The target is a nucleotide-binding universal stress protein of the UspA family from Haloferacales, possibly one domain of it: MYDAILFPTDGSAGATRAFDHALELAEDQEATLHVLHVVDVLSPGASLHETIRERMVERGGSLVETLAAEGRERGVTVETAVREGDPAATIVDYASSEGVDVVVMPTHGRRELTKAVLGSVTDKVVRTGDVPVLVATFED
The starting binder is an antibody Fv, with its heavy-chain variable domain (HC) and light-chain variable domain (LC) each numbered sequentially: VH: EVQLEESGGGLVTPGGSLRLSCAASGYSISGAAMSWVRQTPEKRLEWVAFISSYLNRTSYPDTVKGRFTISRDDAKNTLYLQMSSLQSEDTAMYYCTRNEDGVPAYWGRGTTLTVSS VL: QAVVTQESALTTSPGETVTLTCRSSTGAITKKNRANWVQEKPDHLFTGLIGARNIRAAGVPVRFSGSLIGGKAALTITGAQTEDEAIYFCALAYGYDSVFGGGTKLTVL

The predicted pose of the binder on its target:
């Protein structure tokens, strides 16, 4: 029973499949779906040049609004956000500040190559957050 | 200027197959929800296929499920409707539609399918 | 399967406010049903007017508005114009599925 569901995404294929599960859960629970993208400030592009950082924020905005359009076409209330910071810490902070009931994440993200192991961001959110995490798996 | 142009309609005998195309211009169909809607000779509108904006999730009413398949080719900016096992009840003007901000705002001019012996 | 019912015909005059309604055989229409409105003008010219959450499509005059009233979806034309003479279809969406009403012929005299 959830009223607010957080879906953080980096735009990877694993994140895309986890989005489908988050969307189905939001529909079933009649919950608000929060779609969050975090621009990783430790990313070489983001830390090296302000223009590149601005482009990353713009791209993140396009990503979350594209997913929001998908969710709204199914009748789900969707809120979007782009934040800059450490991904795991930012996800945990967002969940607390927005009153999120559950976080839906993939087993691994853009930087992980092994499907059998929890991705580093997902692992950190599970270990450090106070909000339940649903970890979505996808076919190997 | 947004335009949708349907093509591929024609006369088909019962049990036949046909593929409709919808060429889009003035915008990209990538990331857009698209549908096929038909208007029967009795002037009723019937939705017949849907494809979602991002995940390409498809849906069909029971009347055509298993017989019709919606797809898109983003590189060609074209939406398709593959129809098989056609029956006389499928006779209609077929329209391609595109949603904008939750509204099926853009419609083509339609292509006619006639299923007759 | 739901049956979506609309008035078959309505007549109004230029400058008048007219409201078209749409109802479902399965019960009251709520925000979850995502009602939307489509206009058909002569020679099969279809245009989306109002979508989910009563959002007006781009280029649609502000005199067109959508609402939920008394368990029905409503399309209101405030200050009808002669060019508003058309057939208006309601559609109700359920998930990815949609059901159209039979359409209302609006005559503006």
């Amino acid at each position: 029973m959830y009223d607010a569901i957080l879906f953080p995404t980096d735009g990877s294929a694993g994140a895309t499949r986890a989005f489908d599960h988050a969307l189905e859960l939001a529909e079933d629970q009649e919950a608000t779906l929060h779609v969050l993208h975090v621009v990783d400030v430790l990313s070489p592009g983001a830390s090296l040049h302000e223009t590149i950082r601005e482009r990353m924020v713009e791209r993140g905005g396009s990503l979350v609004e594209t997913l929001a359009a998908e969710g709204r076409e199914r009748g789900v209330t969707v809120e979007t956000a782009v934040r800059e910071g450490d991904p795991a810490a930012t996800i945990v902070d967002y969940a607390s500040s927005e009153g999120v009931d559950v976080v839906v994440m993939p087993t691994h993200g853009r930087r992980e190559l092994t499907k059998a192991v929890l991705g580093s961001v997902t692992d950190k959110v599970v270990r450090t957050g106070d909000v339940p995490v649903l970890v979505a798996t996808f076919e190997d | 200027e947004v335009q949708l142009e349907e093509s591929g309609g024609g006369l088909v005998t019962p049990g036949g197959s046909l593929r409709l195309s919808c060429a889009a211009s003035g915008y990209s169909i990538s990331g857009a929800a698209m549908s096929w809607v038909r208007q029967t000779p009795e002037k009723r509108l019937e939705w017949v296929a849907f494809i979602s904006s991002y995940l390409n999730r498809t849906s069909y009413p029971d009347t055509v499920k298993g017989r019709f398949t919606i797809s898109r080719d983003d590189a060609k900016n074209t939406l398709y409707l593959q129809m098989s096992s056609l029956q006389s009840e499928d006779t209609a003007m077929y329209y391609c539609t595109r949603n904008e901000d939750g509204v099926p705002a853009y419609w083509g001019r339609g292509t006619t399918l006639t299923v007759s012996s | 399967q739901a049956v979506v019912t609309q008035e078959s015909a309505l007549t109004t005059s230029p400058g008048e406010t007219v409201t078209l309604t749409c109802r479902s055989s399965t019960g009251a229409i709520t925000k979850k049903n995502r009602a939307n409105w489509v206009q058909e003008k002569p020679d099969h010219l279809f245009t989306g007017l109002i979508g989910a959450r009563n959002i007006r499509a781009a280029g649609v005059p502000v005199r067109f508005s959508g609402s939920l009233i008394g368990g029905k979806a409503a399309l209101t034309i405030t200050g009808a114009q002669t060019e508003d003479e058309a057939i208006y279809f309601c559609a109700l969406a359920y998930g990815y599925d949609s059901v159209f009403g039979g359409g209302t012929k609006l005559t503006v005299l």
Everything below is computed, not measured: the structures are models, and each substitution was judged by how a structure prediction model rated the interface, not by an assay.

The first step was HC Asn99His, in the third heavy-chain loop. Asn99 made a hydrogen bond to the target's Glu73. The prediction flagged the substitution as probably tighter than the starting design, so it was carried forward. His99 kept the hydrogen bond to Glu73 and also packed against that residue. Nearby, HC Ser53 gained a side-chain hydrogen bond to the backbone of target Thr66, and LC Lys31 gained a salt bridge with target Glu30. The likely reason is that histidine is larger than asparagine yet still polar, so it could cover Glu73 while still bonding to it.

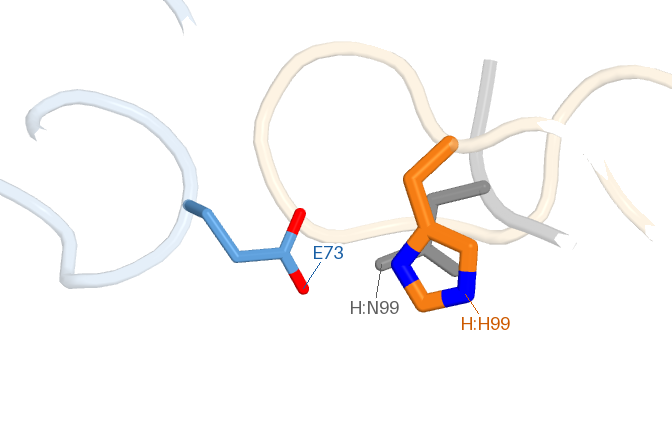
HC Asn99His in close-up, with the old side chain in gray, the new one in orange and target Glu73 in blue. Only one of the repeated predictions is pictured each time, with dashes for its possible hydrogen bonds; the text counts only contacts that most of the models share.

The next step was HC Tyr54Lys, in the second heavy-chain loop. Tyr54 lay across the target helix, packing on Thr16, Phe19, Thr66, Leu67 and Glu70. It also made a hydrogen bond to Thr16, and its backbone made another to Glu70. Incorporating lysine was predicted to reduce affinity greatly, and the substitution was dropped. The model gave no dependable placement for Lys54, so its contacts cannot be read. Lysine could in principle attract Glu70, but it has no aromatic ring to cover Phe19 and Leu67, which probably mattered more.

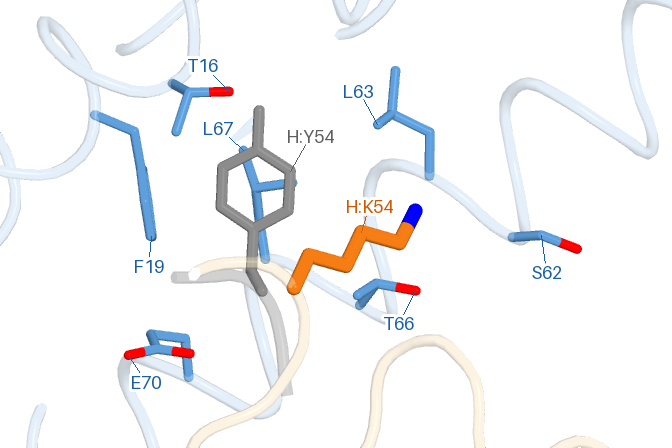
HC Tyr54Lys, with the variant laid onto the earlier design's pose, near target residues Thr16, Phe19, Ser62, Leu63, Thr66, Leu67 and Glu70.

Position 99 was then revisited with HC His99Tyr. In the best design so far, His99 both packed on target Glu73 and made a hydrogen bond to it. The new substitution likely disfavored complex formation, by a wide predicted margin, and His99 stayed. No reliable contacts were modelled for Tyr99. Tyrosine is bulkier than histidine, and the space facing Glu73 may not have accommodated it.

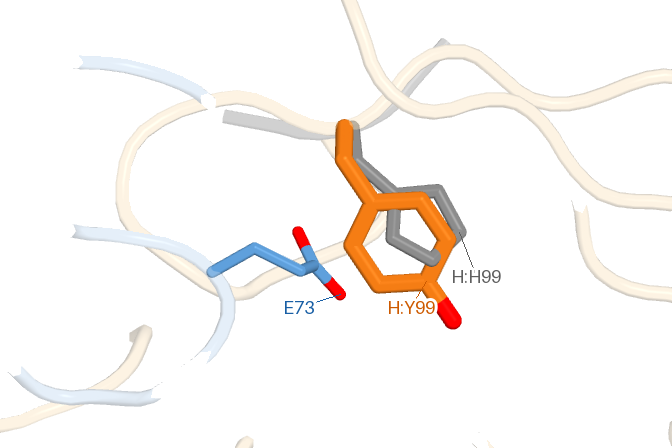
HC His99Tyr, with the variant laid onto the earlier design's pose, near target Glu73.

The following step, HC Gly31Asn, fell in the first heavy-chain loop, where Gly31 only grazed target Thr66 and Ala69. Predicted binding strength for the Asn31 variant seemed level with that of the best design so far, which was kept unchanged. Asn31 packed on Thr66, and LC Lys32 gained a salt bridge with target Glu30. In exchange, HC His99 lost its hydrogen bond to Glu73, and HC Ser53 moved its hydrogen bonding from Thr66 and the Glu70 side chain toward Glu73. These gains and losses may simply have offset each other.

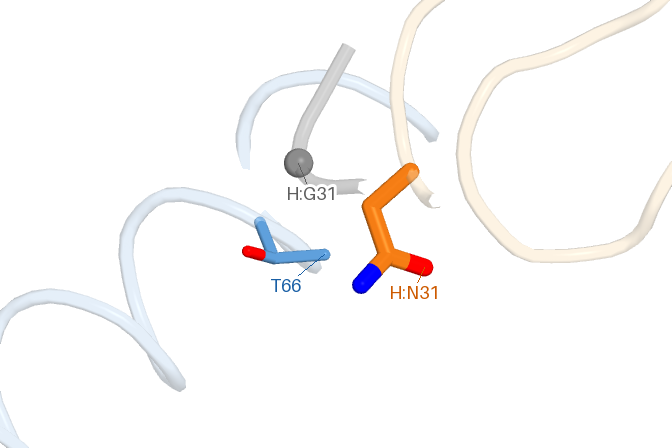
HC Gly31Asn in close-up, with target Thr66.

Next came a pair, HC Tyr54Phe and HC Gly102Ala. Tyr54 had the broad contacts already described, including its hydrogen bond to target Thr16. Gly102, in the third heavy-chain loop, made a backbone hydrogen bond to target Glu73. The pair was flagged as probably much looser than the best design so far, again a prediction, and neither substitution was kept. Neither new residue had a trustworthy modelled position. Phenylalanine keeps the ring but lacks the hydroxyl group, while alanine adds bulk at a glycine. Either change could have contributed, and this step cannot separate them.

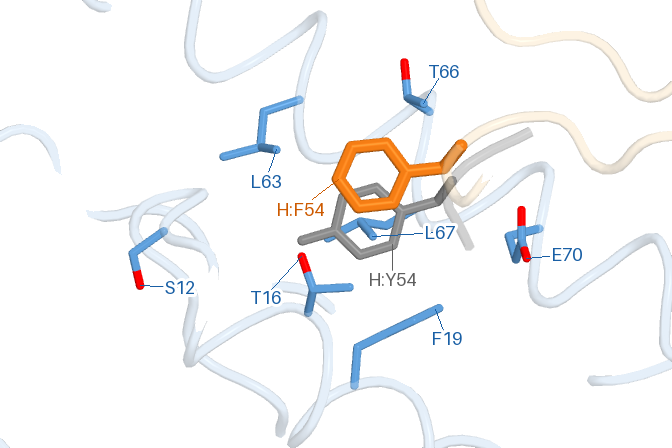
HC Tyr54Phe in close-up, with target residues Ser12, Thr16, Phe19, Leu63, Thr66, Leu67 and Glu70.

Another pair followed: HC Ser53Leu and HC Tyr54Trp. Ser53 made side-chain hydrogen bonds to Glu70 and to the backbones of Thr66 and Glu70, plus a backbone hydrogen bond to Glu70. Its neighbor Tyr54 had the contacts given above. Incorporating both was predicted not to alter affinity appreciably, so the best design so far stood. Trp54 still packed on Phe19, Thr66, Leu67 and Glu70 and kept its backbone hydrogen bond, though the bond to Thr16 was gone. Leu53 exchanged all of serine's hydrogen bonds for packing on Thr66. A second large aromatic residue at position 54 probably preserved much of the original coverage, though the effects of the two substitutions remain entangled.

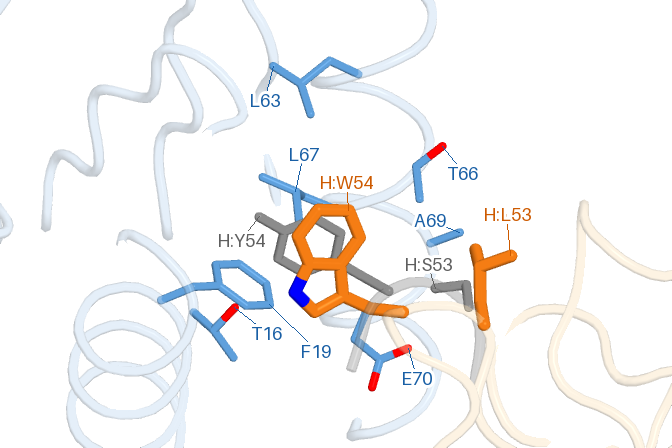
HC Ser53Leu and HC Tyr54Trp in close-up, with target residues Thr16, Phe19, Leu63, Thr66, Leu67, Ala69 and Glu70.

Position 53 was then changed alone, as HC Ser53Ile, replacing the serine and its hydrogen bonds to Thr66 and Glu70. The substitution likely favored complex formation, according to the prediction, and it became part of the best design so far. Ile53 packed on target Ala69 and kept a backbone hydrogen bond to Glu70. HC Ser52 and HC Leu55 lost contacts with Glu70, while LC Lys32 and LC Arg34 gained salt bridges with target Asp28 and Glu27. Isoleucine's nonpolar side chain probably suited the small nonpolar surface of Ala69, although the light-chain changes may also have helped.

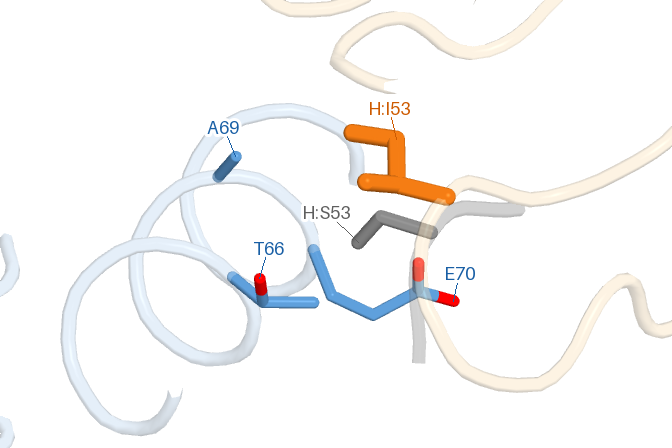
HC Ser53Ile in close-up, with target residues Thr66, Ala69 and Glu70.

The next step paired HC Gly102Ile with LC Gly95Asp. HC Gly102 contributed its backbone hydrogen bond to target Glu73, while LC Gly95, in the third light-chain loop, came only marginally near target Arg74. Predicted binding strength for the double variant seemed far lower than for the best design so far, and both substitutions were set aside. Neither new side chain was placed with confidence. An aspartate near Arg74 might have been expected to help through opposite charge, so the bulk of isoleucine at a glycine is a plausible problem, but the pair does not prove it.

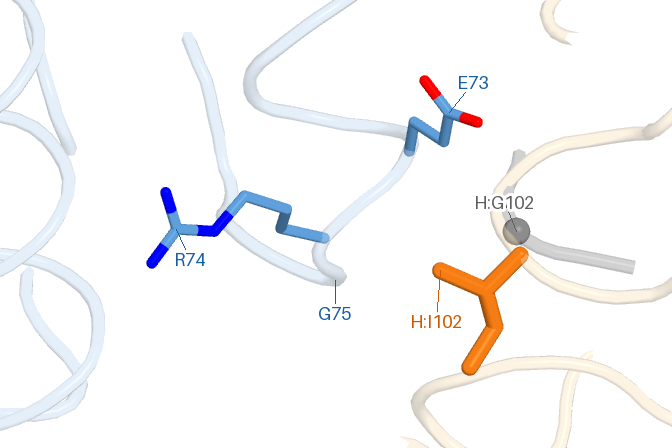
HC Gly102Ile in close-up, with target residues Glu73, Arg74 and Gly75.

HC Leu55Thr came next, in the second heavy-chain loop. In the design then being carried forward, Leu55 made only slight contact with target Thr16. The prediction flagged the threonine variant as probably looser, by a plain margin, and Leu55 was retained. Thr55 did gain a hydrogen bond to Glu70, but LC Tyr96 lost its own hydrogen bond to that same residue. One polar contact may merely have replaced another, which does not fully explain the decline.

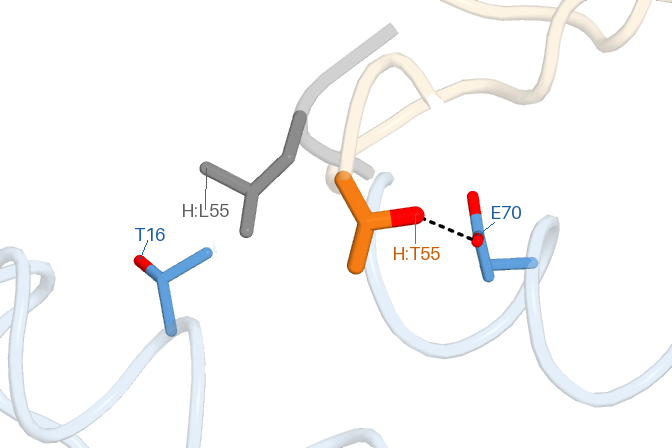
HC Leu55Thr, with the old binder laid onto the new pose, near target Thr16 and Glu70.

The next pair was HC Ala33Pro and HC Ile53Ser. Ala33, in the first heavy-chain loop, packed on target Glu73; Ile53 packed on Ala69 and made a backbone hydrogen bond to Glu70. Incorporating both was predicted to boost affinity, and both were carried forward. Pro33 packed on Ala69 as well as Glu73, while Ser53 recovered its hydrogen bonds to Glu70 and to the backbones of Thr66 and Glu70. HC Ser52 and HC Leu55 also regained contacts with Glu70. Proline may have taken over some of the nonpolar coverage of Ala69 that isoleucine had supplied, but the two effects were not isolated.

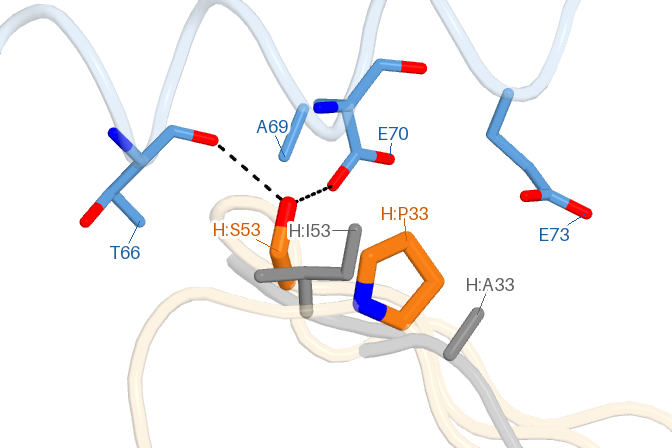
HC Ala33Pro and HC Ile53Ser in close-up, with target residues Thr66, Ala69, Glu70 and Glu73.

The light chain was then altered at LC Ala57Leu, near the second light-chain loop, where Ala57 had no consistent contact with the target. The substitution likely left complex formation unaffected, in the model's estimate, and was not adopted. Leu57 made no consistent target contact either. The larger nonpolar side chain probably had nothing on the target to cover.

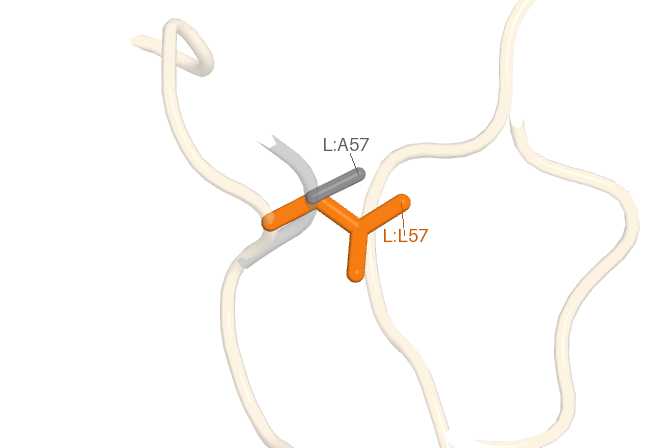
LC Ala57Leu in close-up, with no target residue close enough to be drawn.

The following step combined HC Ser53Ala with HC His99Asn. Ser53 held its hydrogen bonds to Thr66 and Glu70, and His99 both packed on and hydrogen-bonded to Glu73. Predicted binding strength for the pair seemed far lower than for the best design so far, and both original residues stayed. Ala53 packed on Ala69 and kept only the backbone hydrogen bond to Glu70, while Asn99 was left at the edge of Glu73. LC Arg53 also lost its contacts with target Gly75 and Thr77. The loss of polar contacts probably contributed, but its share cannot be assigned to either substitution.

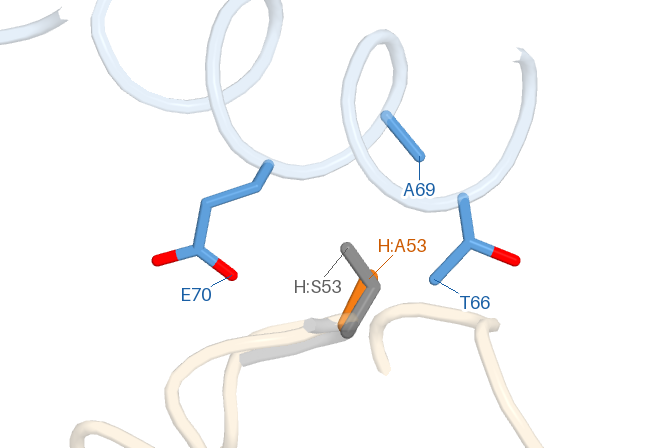
HC Ser53Ala in close-up, with target residues Thr66, Ala69 and Glu70.

Two aromatic residues were replaced together in the next step, HC Phe50Lys and HC Tyr54Glu. Phe50 packed on target Glu73, while Tyr54 packed on Thr16, Phe19, Thr66, Leu67 and Glu70 and made its backbone hydrogen bond to Glu70. The pair was flagged as probably much looser than the best design so far, once more by prediction, and was rejected. No dependable contacts were available for Lys50 or Glu54. Both substitutions gave up an aromatic ring for a charged chain, a likely source of trouble, though the individual costs are unknown.

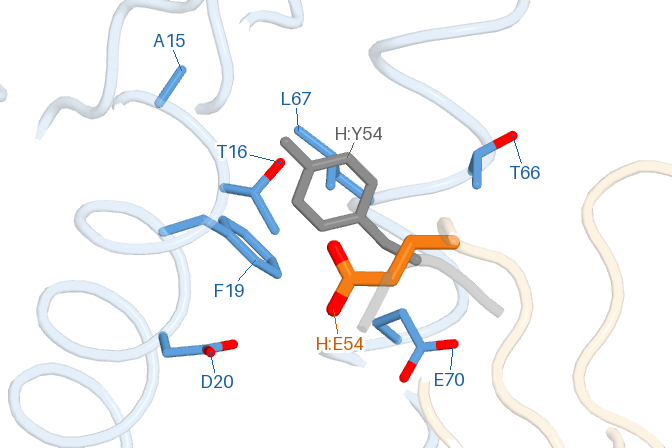
HC Tyr54Glu in close-up, with target residues Ala15, Thr16, Phe19, Asp20, Thr66, Leu67 and Glu70.

HC Ser52Thr and LC Arg53Glu were tried next. HC Ser52 made a hydrogen bond to Glu70; LC Arg53, in the second light-chain loop, packed on target Gly75 and Thr77 and made a hydrogen bond to Thr77. Incorporating the pair was predicted to reduce affinity greatly, so neither substitution advanced. Thr52 kept the hydrogen bond and added packing on Glu70, whereas LC Glu53 had no lasting target contact. HC Ser53 also lost several hydrogen bonds. The lost arginine contacts are a reasonable suspect, but the pairing leaves the cause uncertain.

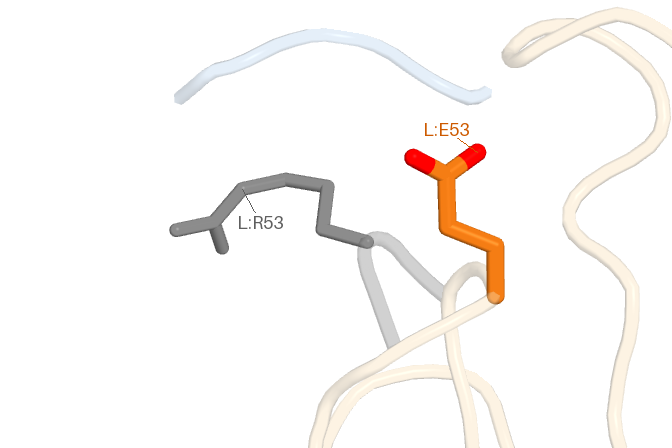
LC Arg53Glu, with the old binder laid onto the new pose and no target residue close enough to be drawn.

The last step joined HC Gly31Ser and HC Leu55Thr. Gly31 skimmed Glu65, Thr66 and Ala69, while Leu55 now packed on Asp20 and Glu70 and made a backbone hydrogen bond to Glu70. The pair likely favored complex formation, as predicted, and both substitutions were kept. Ser31 made the same marginal contacts as glycine. Thr55 packed on Thr16 and Glu70, kept the backbone hydrogen bond and added a side-chain one to Glu70. LC Tyr96 gained a hydrogen bond to Glu70 too. Threonine's polarity probably suited Glu70 here, although the same substitution alone had been predicted to weaken an earlier design with Ala33 and Ile53.

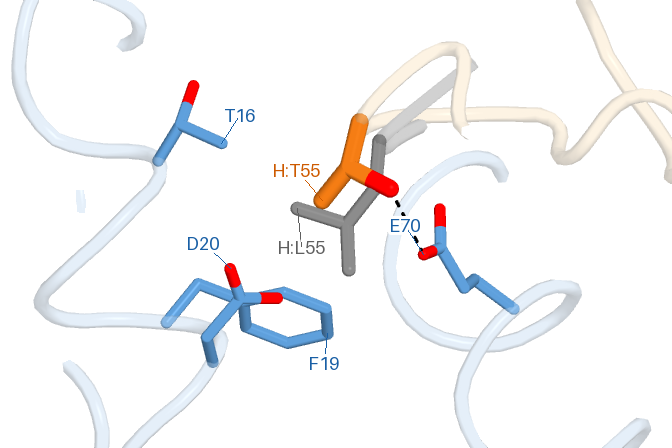
HC Leu55Thr in close-up, with target residues Thr16, Phe19, Asp20 and Glu70.

That last variant was the best overall, with predicted binding far stronger than the starting design's. It differs from the start by HC Gly31Ser, Ala33Pro, Leu55Thr and Asn99His: VH: EVQLEESGGGLVTPGGSLRLSCAASGYSISSAPMSWVRQTPEKRLEWVAFISSYTNRTSYPDTVKGRFTISRDDAKNTLYLQMSSLQSEDTAMYYCTRHEDGVPAYWGRGTTLTVSS VL: QAVVTQESALTTSPGETVTLTCRSSTGAITKKNRANWVQEKPDHLFTGLIGARNIRAAGVPVRFSGSLIGGKAALTITGAQTEDEAIYFCALAYGYDSVFGGGTKLTVL

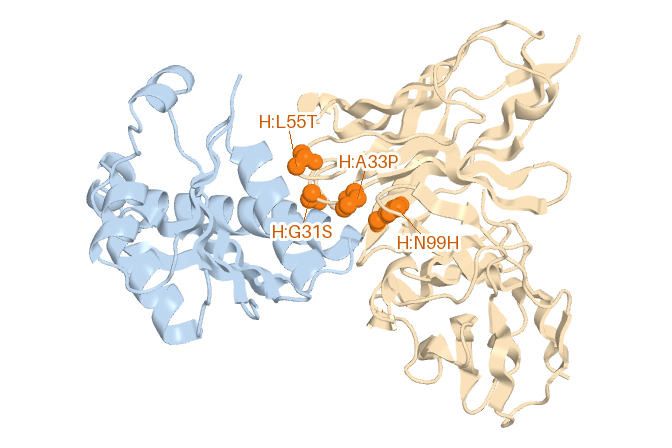
The whole final complex, with the target in pale blue, the binder in pale orange and the side chains that differ from the start shown as orange spheres.

The predictions favor a binder that lays its second heavy-chain loop along the target helix containing Thr66, Leu67, Ala69, Glu70 and Glu73. HC position 54 should carry a large aromatic residue to cover Phe19, Thr66 and Leu67. Tyrosine was kept throughout, and tryptophan held level alongside Ser53Leu. Lysine alone was much worse, as were the pairs containing phenylalanine or glutamate, so an aromatic ring may not be sufficient by itself.

Glu70 and Glu73 favor polar partners that fit closely. At HC position 99, histidine improved on asparagine and tyrosine was much worse, which argues for a polar side chain of intermediate size. HC position 53 was more permissive: serine worked through hydrogen bonds and isoleucine through nonpolar contact. Threonine at HC position 55 depended on its surroundings and should be retested whenever its neighbors change. Proline at HC position 33 covered Ala69 and Glu73 in a favorable pair, but its separate contribution is unknown.

It seems prudent to keep HC Phe50 and HC Gly102, since every substitution tried there belonged to a pair with a large predicted loss. The same caution applies to LC Arg53, which reaches Gly75 and Thr77. Basic residues also suit the acidic patches: in the final model, LC Lys31 pairs with Glu30 and HC Arg57 with Asp20, though neither was tested by substitution. LC position 57 offers little to gain, because it does not reach the target. Above all, the predictions advise against giving up the aromatic cover at HC position 54 for charge, and against adding bulk near Glu73 without checking that it fits.